# Fitting a helical minibinder to the GTPase Era

A protein surface that mixes charged and nonpolar side chains poses an awkward chemical problem. Covering its nonpolar groups releases ordered water, but covering a charge is costly unless something replaces the water it loses. The site considered here, on the GTPase Era from Mycoplasma, is such a surface, and a 76-residue minibinder meets it with two helices.

All structures and binding outcomes here are computed, with no experiment behind them.

Target sequence: MKKSGIVVITGLASVGKSTLINKIAKNKVAIVSKYDQTTRNVIAHKISHDKVDYLLLDTPGFHKSFNKLSLFLNSEIKQAYKHAHACILIVDSSKKPNEEFSNLLKIMKSYEIDNLIVIYSKIDLIKNEDNINIADRLINESFIVIKTIKSNLIVDDINDIIDEGLEQLLVDDYEIPESELDENEKDNFEIREIIREKVLENTFQEVPHSVAVILESKSYNQEKKMFNIDCAIVTERESQKKIIIGKGGSMIKKIGIQARKELLSIYDCKINLKLFVKVEKEWRNDDYLIKSLGHKKWVL

Starting binder sequence: SKEEKLEKLADQLVEFTEVVIQAVEEITEEFKEKIKNAKGEEEKKKLIKDYIENMELFVREYSEFLKYIKEELEAV

Backbone model:
């Protein structure tokens, strides 16, 4: 029987997390907490390999909001990480550990993460071998390192080595939630989450409210090789709408440019993205709107 | 550089402040027109309540923005 469980992947910005995830993951799923009526989407990757099956929770690089660490400390995400069976920490070997790295380790400790698989990325760019030694010392002061991997993630295939480490940490009796999104539903989910992320990165909210995105229409024009995508950004109040639109539409234009840029990196075609903002008072109480926003009942 | 980081913070501070100011101005002008044309005490009371709630949101969001800017400035 395959080992299974929940795995957290974490690291500072630009450590190679996206590169690793792209090599090992096929599917995205949403994990949301129902606990406080405030819907938050945590991106998880469902991974099925020969020896291990797991949900990979994507952390700190997931949101590029005005404070990534405050998103990481969100109570719903904190509860998800408390249930993780394993943690993968990616460290950029080319840089000297700094205060930001030390703060990340403190946050990981606060989530009661005990056991790590450590990946030292970008080994082809090392100028000072002491960078790894310093990081390794700091990590071992607080954590138990099950496996250490040194890699150039762009060219190396380390999936089997990671799976070997995970076999030591995952369990026999964890049932991974079934989520079989067809390819269209996967595309729709990813489009909504990209736009939502860009809204969150460009706005500053006093309360951790989820901004919701509805995909109004999506069509592909074969002659132009163009995706036409229309989305509504849903807010509860007119004041939020005004902030998201911005002076002369400057904010929503910025959001649209950033979202289209990321969509272009995923799809090999032209993107026509239309965004508008819509006020729906108390949308979090509307079951139909919640389902159209990609909310799934996943409990960790 | 520290100087580049400070310039980015200043740009961010001005940009978001201008967004909030314009949003406040637009909602205030809309309120002026609506209250001028309102019929009866109940409609006026609702309009005033809605205006207050929107202003409270602007204050909260701008306060969080300034807190963020203060933290970023201290990190420089």
């Amino acid at each position: 029987m395959k080992k299974s469980g929940i795995v957290v992947i974490t690291g500072l910005a630009s450590v190679g997390k996206s590169t690793l995830i792209n090599k090992i993951a096929k599917n995205k799923v949403a994990i949301v907490s129902k606990y406080d009526q405030t819907t938050r989407n945590v991106i998880a990757h469902k991974i099925s390999h020969d020896k291990v099956d797991y949900l990979l929770l994507d952390t700190p690089g997931f949101h590029k909001s005005f404070n990534k660490l405050s998103l990481f400390l969100n109570s719903e995400i904190k509860q998800a990480y408390k249930h993780a069976h394993a943690c993968i920490l990616i460290v950029d070997s080319s840089k000297k550990p700094n205060e930001e790295f030390s703060n990340l380790l403190k946050i990981m400790k606060s989530y009661e993460i005990d056991n790590l698989i450590v990946i030292y990325s970008k080994i082809d760019l090392i100028k000072n071998e002491d960078n790894i030694n310093i990081a390794d010392r700091l990590i071992n002061e607080s954590f138990i390192v099950i496996k250490t991997i040194k890699s150039n993630l762009i060219v190396d295939d380390i999936n089997d080595i990671i799976d070997e480490g995970l076999e030591q940490l995952l369990v026999d009796d964890y049932e991974i939630p079934e989520s079989e999104l067809d390819e269209n539903e996967k595309d729709n989910f990813e489009i909504r989450e990209i736009i939502r992320e860009k809204v969150l990165e460009n706005t500053f909210q006093e309360v951790p409210h989820s901004v919701a995105v509805i995909l109004e229409s999506k069509s592909y024009n074969q002659e132009k090789k163009m995706f036409n995508i229309d989305c509504a950004i849903v807010t509860e109040r007119e004041s939020q709408k005004k902030i998201i639109i911005g002076k002369g539409g400057s904010m929503i234009k910025k959001i649209g440019i950033q979202a289209r840029k990321e969509l272009l990196s995923i799809y090999d075609c032209k993107i026509n993205l239309k965004l508008f903002v819509k006020v729906e008072k108390e949308w979090r109480n509307d079951d139909y709107l919640i389902k159209s926003l990609g909310h799934k009942k996943w409990v960790l | 550089s520290k100087e580049e980081k400070l310039e980015k913070l200043a740009d961010q501070l001005v940009e978001f402040t201008e967004v909030v100011i314009q949003a406040v101005e637009e909602i205030t002008e809309e309120f002026k027109e609506k209250i001028k044309n309102a019929k009866g005490e109940e409609e006026k009371k609702k309009l005033i309540k809605d205006y207050i709630e929107n202003m409270e949101l602007f204050v909260r969001e701008y306060s969080e923005f300034l807190k963020y800017i203060k933290e970023e400035l201290e990190a420089v």

In the starting model, the binder's first helix runs past target residues Lys242, Ile243 and Lys254, while its second reaches from target Arg237 to Phe204. Each design is made from the parent sequence, meaning the best sequence so far, and is compared with it.

## Tyrosine 68 to arginine

Changing tyrosine 68 to arginine gives a design predicted to bind more weakly. Binder Tyr68, in the second helix, rests against target Phe204, whereas the mutant cannot be placed reliably on the target. A flexible, charged side chain is probably a poor substitute for one aromatic ring meeting another. Tyr68 stays.

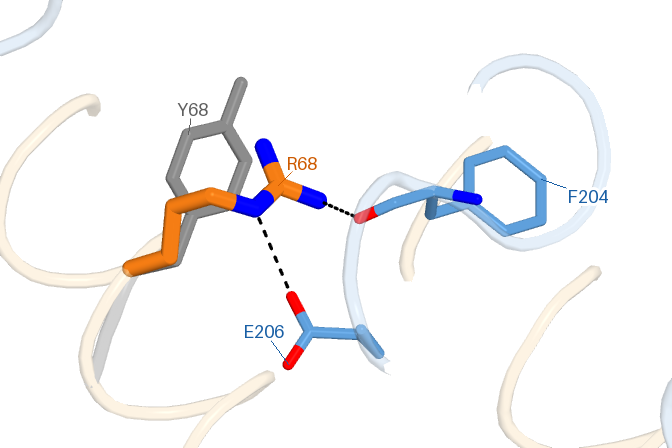
Tyrosine 68 to arginine, with the old side chain in gray, the new one in orange, and target Phe204 and Glu206 in blue. Dashes in these pictures mark polar contacts in a single prediction; the text follows the consensus of the predictions, so the two can differ.

## Alanine 23 to glutamate

With alanine 23 mutated to glutamate, predicted binding is weaker. Ala23, in the binder's first helix, tucks against target Lys242. An acid beside a lysine may look attractive, but the model finds no dependable arrangement for this complex. The position may lack room for a larger, charged group, and alanine is retained.

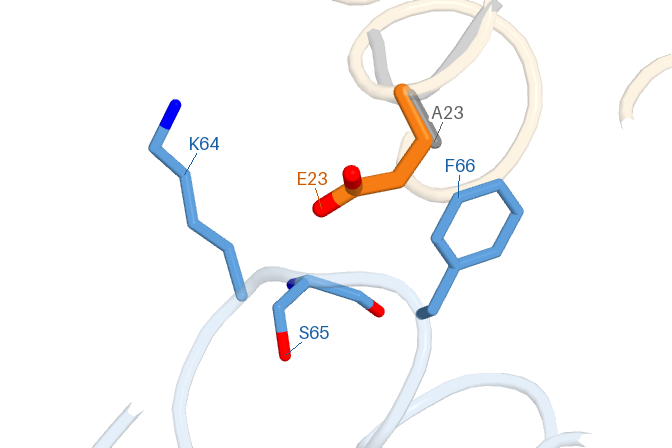
Alanine 23 to glutamate, shown with target Lys64, Ser65 and Phe66.

## Glutamate 71 to asparagine

Mutating glutamate 71 to asparagine leaves predicted binding about the same. Neither side chain keeps up any contact with the target from this spot late in the second helix, which plausibly explains why removing the charge matters so little. The parent sequence is kept.

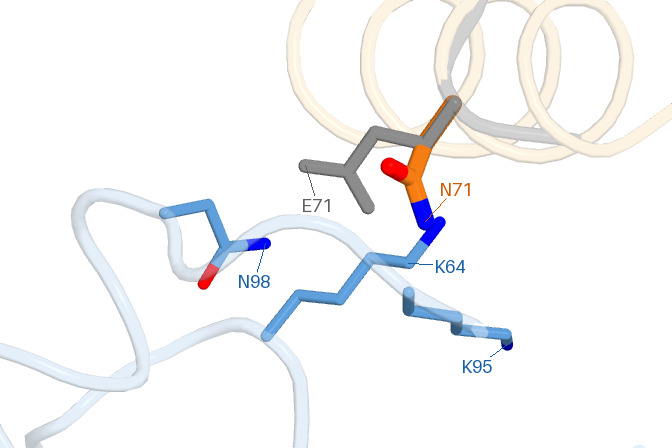
Glutamate 71 to asparagine, shown with target Lys64, Lys95 and Asn98.

## Phenylalanine 16 to isoleucine and glutamate 53 to tyrosine

This design combines phenylalanine 16 to isoleucine with glutamate 53 to tyrosine, and is predicted to bind more weakly. In the parent sequence, Phe16 on the first helix lies against target Phe204 and Ile243, while Glu53 on the second forms a salt bridge with target Arg237.

The mutant's placement is uncertain. Losing the ring, the charge pair or both could be responsible, and neither mutation is carried forward.

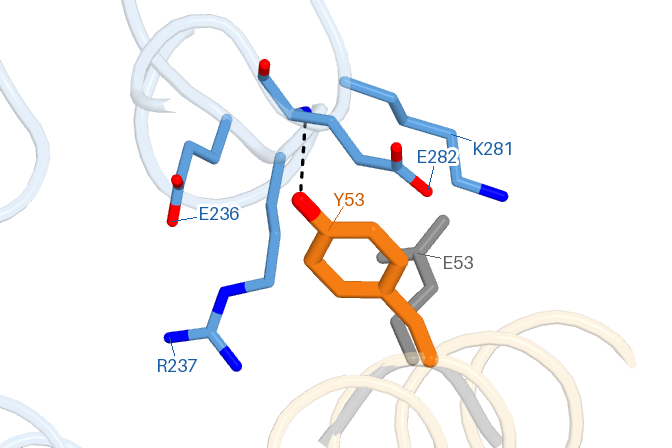
Glutamate 53 to tyrosine, shown with target Glu236, Arg237, Lys281 and Glu282.

## Phenylalanine 65 to tryptophan

Weaker binding is predicted for phenylalanine 65 to tryptophan. Binder Phe65 meets target Phe204 from the second helix, and the tryptophan version yields no trustworthy docking geometry. Both residues are aromatic, so the difficulty may lie in the size or shape of the indole ring. Phenylalanine remains.

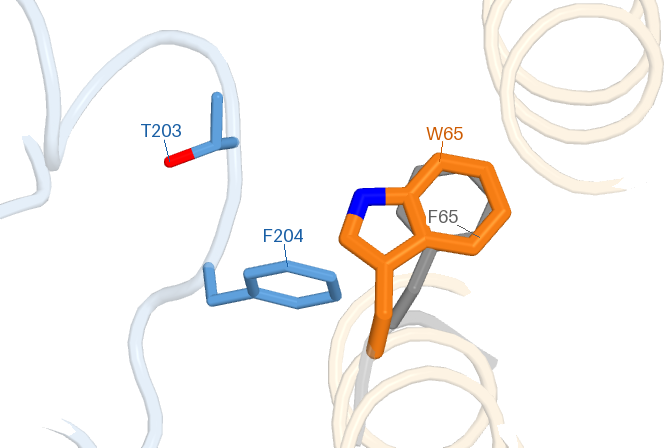
Phenylalanine 65 to tryptophan, shown with target Thr203 and Phe204.

## Phenylalanine 16 to methionine

The design carrying phenylalanine 16 to methionine is predicted to bind more weakly and is set aside. Methionine is nonpolar and adaptable, but it may not reproduce the broad, rigid face that binder Phe16 offers to target Phe204 and Ile243. The modelled complex is too uncertain to show what it does instead.

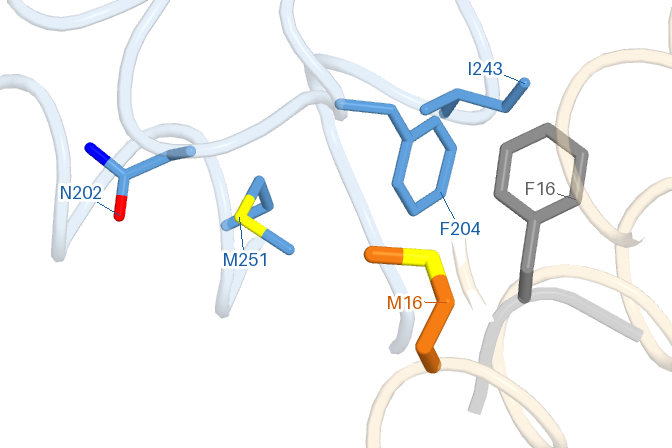
Phenylalanine 16 to methionine, shown with target Asn202, Phe204, Ile243 and Met251.

## Glutamate 18 to arginine and isoleucine 27 to valine

Together, glutamate 18 to arginine and isoleucine 27 to valine weaken predicted binding. Both positions lie in the binder's first helix, where Glu18 only grazes target Lys247 and Ile27 fits against target Glu238, Ser239 and Lys242.

Arginine could bring a positive charge near a lysine, and the shorter valine could leave a gap. With no reliable structure and neither mutation tested alone, these explanations cannot be separated. The parent sequence stands.

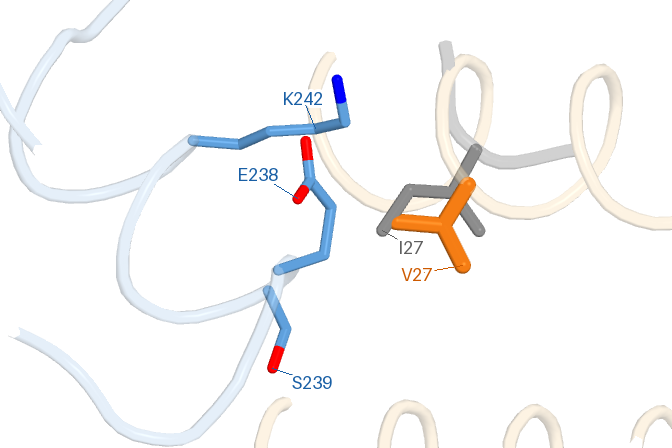
Isoleucine 27 to valine, shown with target Glu238, Ser239 and Lys242.

## Phenylalanine 16 to leucine

Changing phenylalanine 16 to leucine also produces a binder predicted to bind more weakly. It has no well-defined position on the target, so there is no evidence that leucine takes over the contacts with target Phe204 and Ile243.

Methionine and leucine each fall short here, as does the paired design containing isoleucine. This suggests that nonpolar character alone is insufficient and that the ring's size or flatness matters. Phe16 is kept.

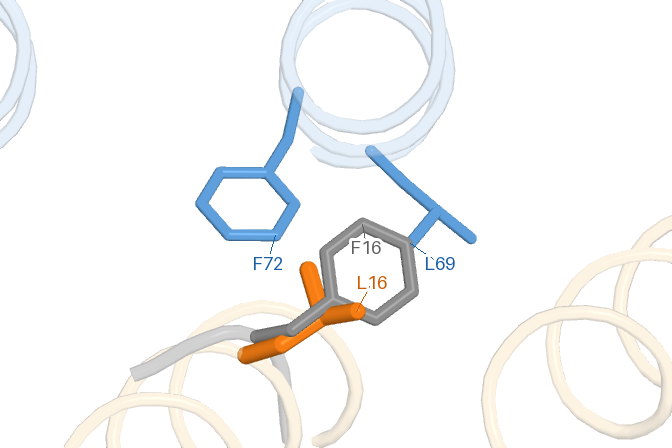
Phenylalanine 16 to leucine, shown with target Leu69 and Phe72.

## Glutamine 22 to arginine and phenylalanine 65 to valine

Pairing glutamine 22 to arginine with phenylalanine 65 to valine lowers the predicted affinity. Binder Gln22, in the first helix, lies along target Lys247, where arginine might be repelled. Valine at binder position 65 would offer target Phe204 much less surface than the original ring. The model cannot settle on a complex, and either mutation could be at fault, so both are dropped.

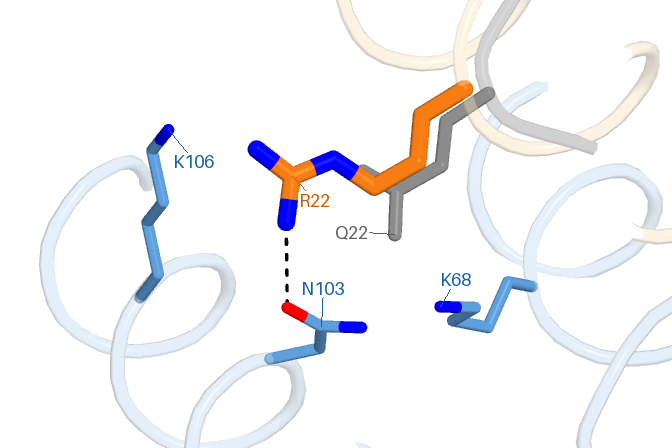
Glutamine 22 to arginine, shown with target Lys68, Asn103 and Lys106.

## Glutamate 15 to phenylalanine

With glutamate 15 mutated to phenylalanine, the design is predicted to bind far more tightly. Glu15, in the binder's first helix, forms a salt bridge with target Lys254. Phenylalanine gives up that pairing but lies against target Ser250, Met251 and Lys254. Neighbouring binder Phe16 now reaches Met251 too, while binder Ile27 loses its contact with target Ser239.

The likely gain is a more continuous nonpolar patch over the target methionine. An exposed salt bridge competes with water and often contributes little, whereas a lysine's hydrocarbon stem can make a useful partner for a ring. This design becomes the parent sequence.

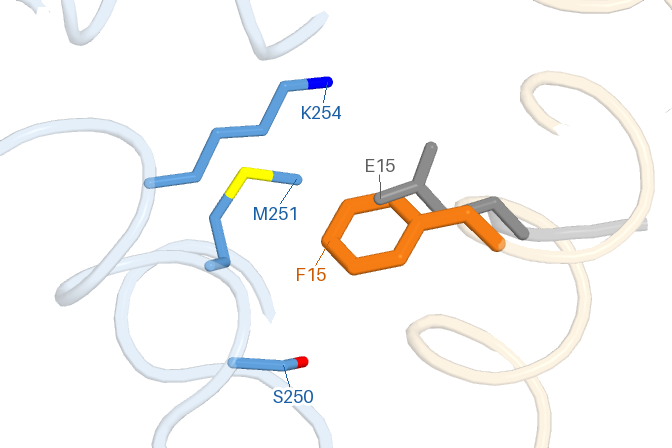
Glutamate 15 to phenylalanine, shown with target Ser250, Met251 and Lys254.

## Glutamate 61 to isoleucine and glutamate 64 to asparagine

Tighter binding is predicted when glutamate 61 to isoleucine is combined with glutamate 64 to asparagine. In the parent sequence, Glu61 on the second helix hydrogen-bonds to the backbone of target Phe204 and touches Phe204, Gln205 and Ile243. Ile61 retains only the Ile243 contact. A turn further along, binder Glu64 skims target Phe204, and Asn64 remains peripheral, brushing Phe204, Gln205 and Glu206. Elsewhere, binder Asp50 gains a salt bridge with target Arg237.

The contacts alone do not clearly explain the improvement. Isoleucine may be cheaper to bury than a carboxylate, and removing negative charge near target Glu206 may help. Neither mutation can be credited alone, and both join Phe15 in the parent sequence.

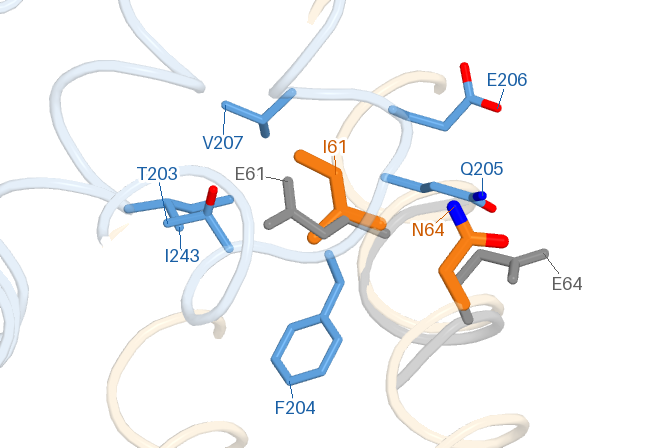
Glutamate 61 to isoleucine and glutamate 64 to asparagine, shown with target Thr203, Phe204, Gln205, Glu206, Val207 and Ile243.

## Phenylalanine 58 to aspartate

Mutating phenylalanine 58 to aspartate gives a design predicted to bind far more weakly. Phe58, on the binder's second helix, covers target Ser239 and Ile243, and no credible complex emerges with aspartate. The mutation removes nonpolar surface and would probably force a charge into a sheltered part of the interface. It is discarded.

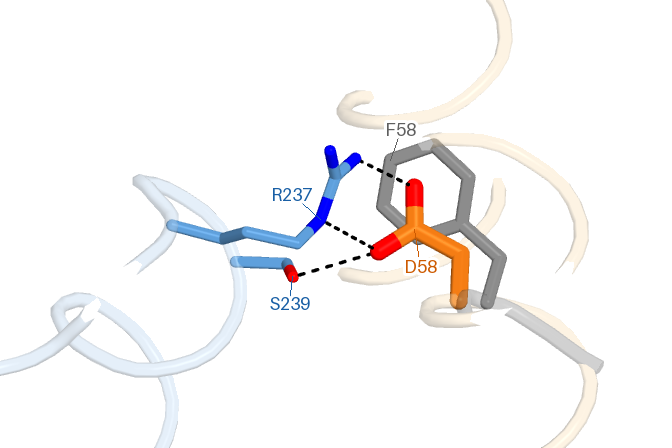
Phenylalanine 58 to aspartate, shown with target Arg237 and Ser239.

## Glutamate 26 to glutamine

Predicted binding is essentially unchanged by glutamate 26 to glutamine. Glu26, in the binder's first helix, both rests against target Lys242 and forms a salt bridge with it. Glutamine keeps the contact without the charge pair, and binder Gln22 gains a hydrogen bond to the backbone of target Lys247. That bond may compensate, or the salt bridge may be worth little. The parent sequence keeps Glu26.

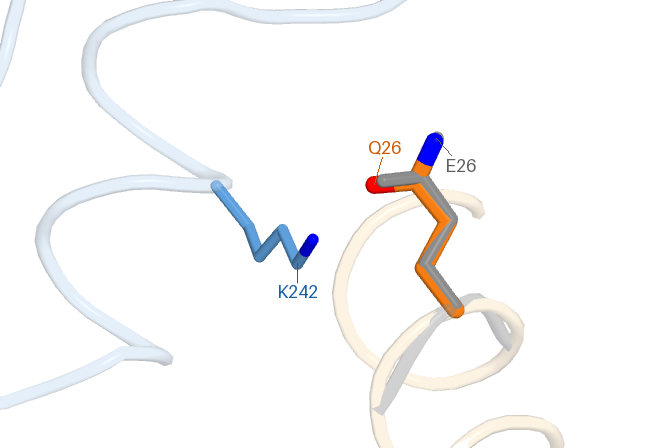
Glutamate 26 to glutamine, shown with target Lys242.

## Phenylalanine 58 to isoleucine

Mutating phenylalanine 58 to isoleucine gives a design predicted to bind more tightly. Ile58 still touches target Ser239 but no longer reaches target Ile243. Meanwhile, binder Ile27 regains its contact with Ser239, and binder Ile61 picks up target Gln205.

A smaller nonpolar side chain may let the surrounding residues settle more closely onto the target. The contrast with aspartate suggests that reducing size helps only if the position stays nonpolar. Ile58 enters the parent sequence.

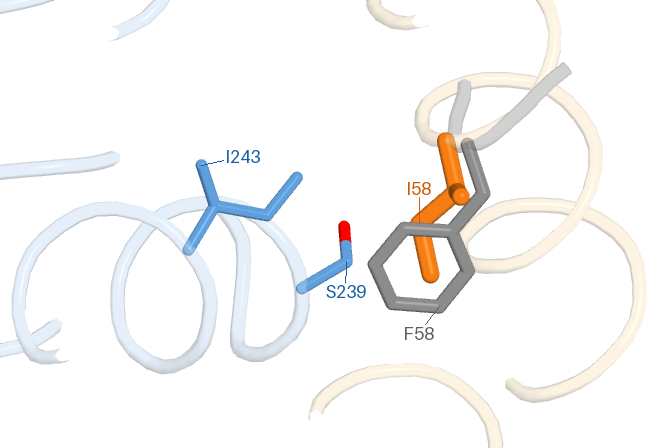
Phenylalanine 58 to isoleucine, shown with target Ser239 and Ile243.

## Lysine 46 to methionine and arginine 60 to glycine

The combination of lysine 46 to methionine and arginine 60 to glycine is predicted to bind about as tightly as the parent sequence. Both sit in the second helix, where position 46 makes no lasting target contact with either side chain. Binder Arg60 lies against target Glu206 and forms a salt bridge with it, whereas glycine hardly reaches it. Binder Leu57 also loses its contact with Glu206.

The contacts do not explain why these losses are tolerated, although the charge pair may contribute little. Neither mutation is adopted.

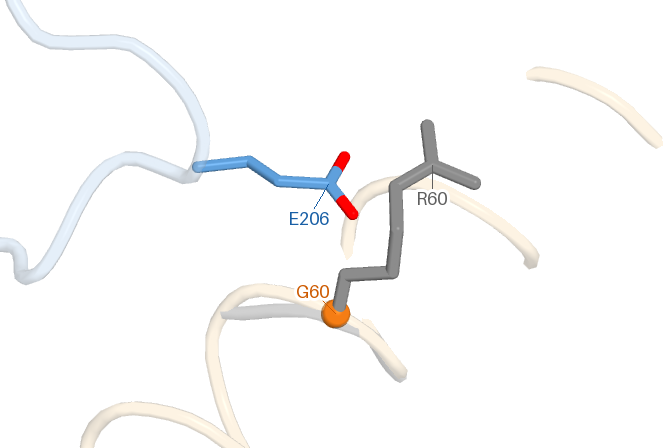
Arginine 60 to glycine, shown with target Glu206.

## The resulting binder

The best design overall carries glutamate 15 to phenylalanine, phenylalanine 58 to isoleucine, glutamate 61 to isoleucine and glutamate 64 to asparagine. It is predicted to bind far more tightly than the starting sequence, and its interface is modelled with confidence.

Final binder sequence: SKEEKLEKLADQLVFFTEVVIQAVEEITEEFKEKIKNAKGEEEKKKLIKDYIENMELIVRIYSNFLKYIKEELEAV

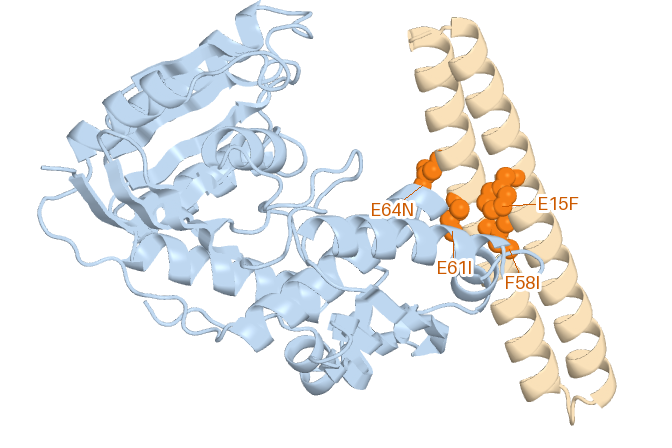
The whole final complex, with the target in pale blue, the binder in pale orange and the side chains that differ from the start as orange spheres.

## What this target wants from a binder

The predictions favor a nonpolar centre covering target Phe204, Ile243 and Met251. On the binder's first helix, that means phenylalanine at positions 15 and 16, supported by Val19. On the second, Phe65 and Tyr68 meet target Phe204, and isoleucine suits position 58. Isoleucine at 61 and asparagine at 64 are favored as a pair.

Polar contacts surround this centre in the final model. Binder Asn54 hydrogen-bonds to target Ser239, and acidic binder residues pair with target Arg237, Lys242 and Lys281. Some charge pairs appear dispensable, since designs lacking the salt bridge at binder position 26 or 60 hold their predicted affinity.

The predictions argue against glutamate at binder position 23, aspartate at 58 and arginine at 68, all of which put a charge where an uncharged side chain fits against the target. They also disfavor methionine or leucine at 16 and tryptophan at 65. Despite the many charges on this site, the models chiefly reward nonpolar side chains whose size and shape match it.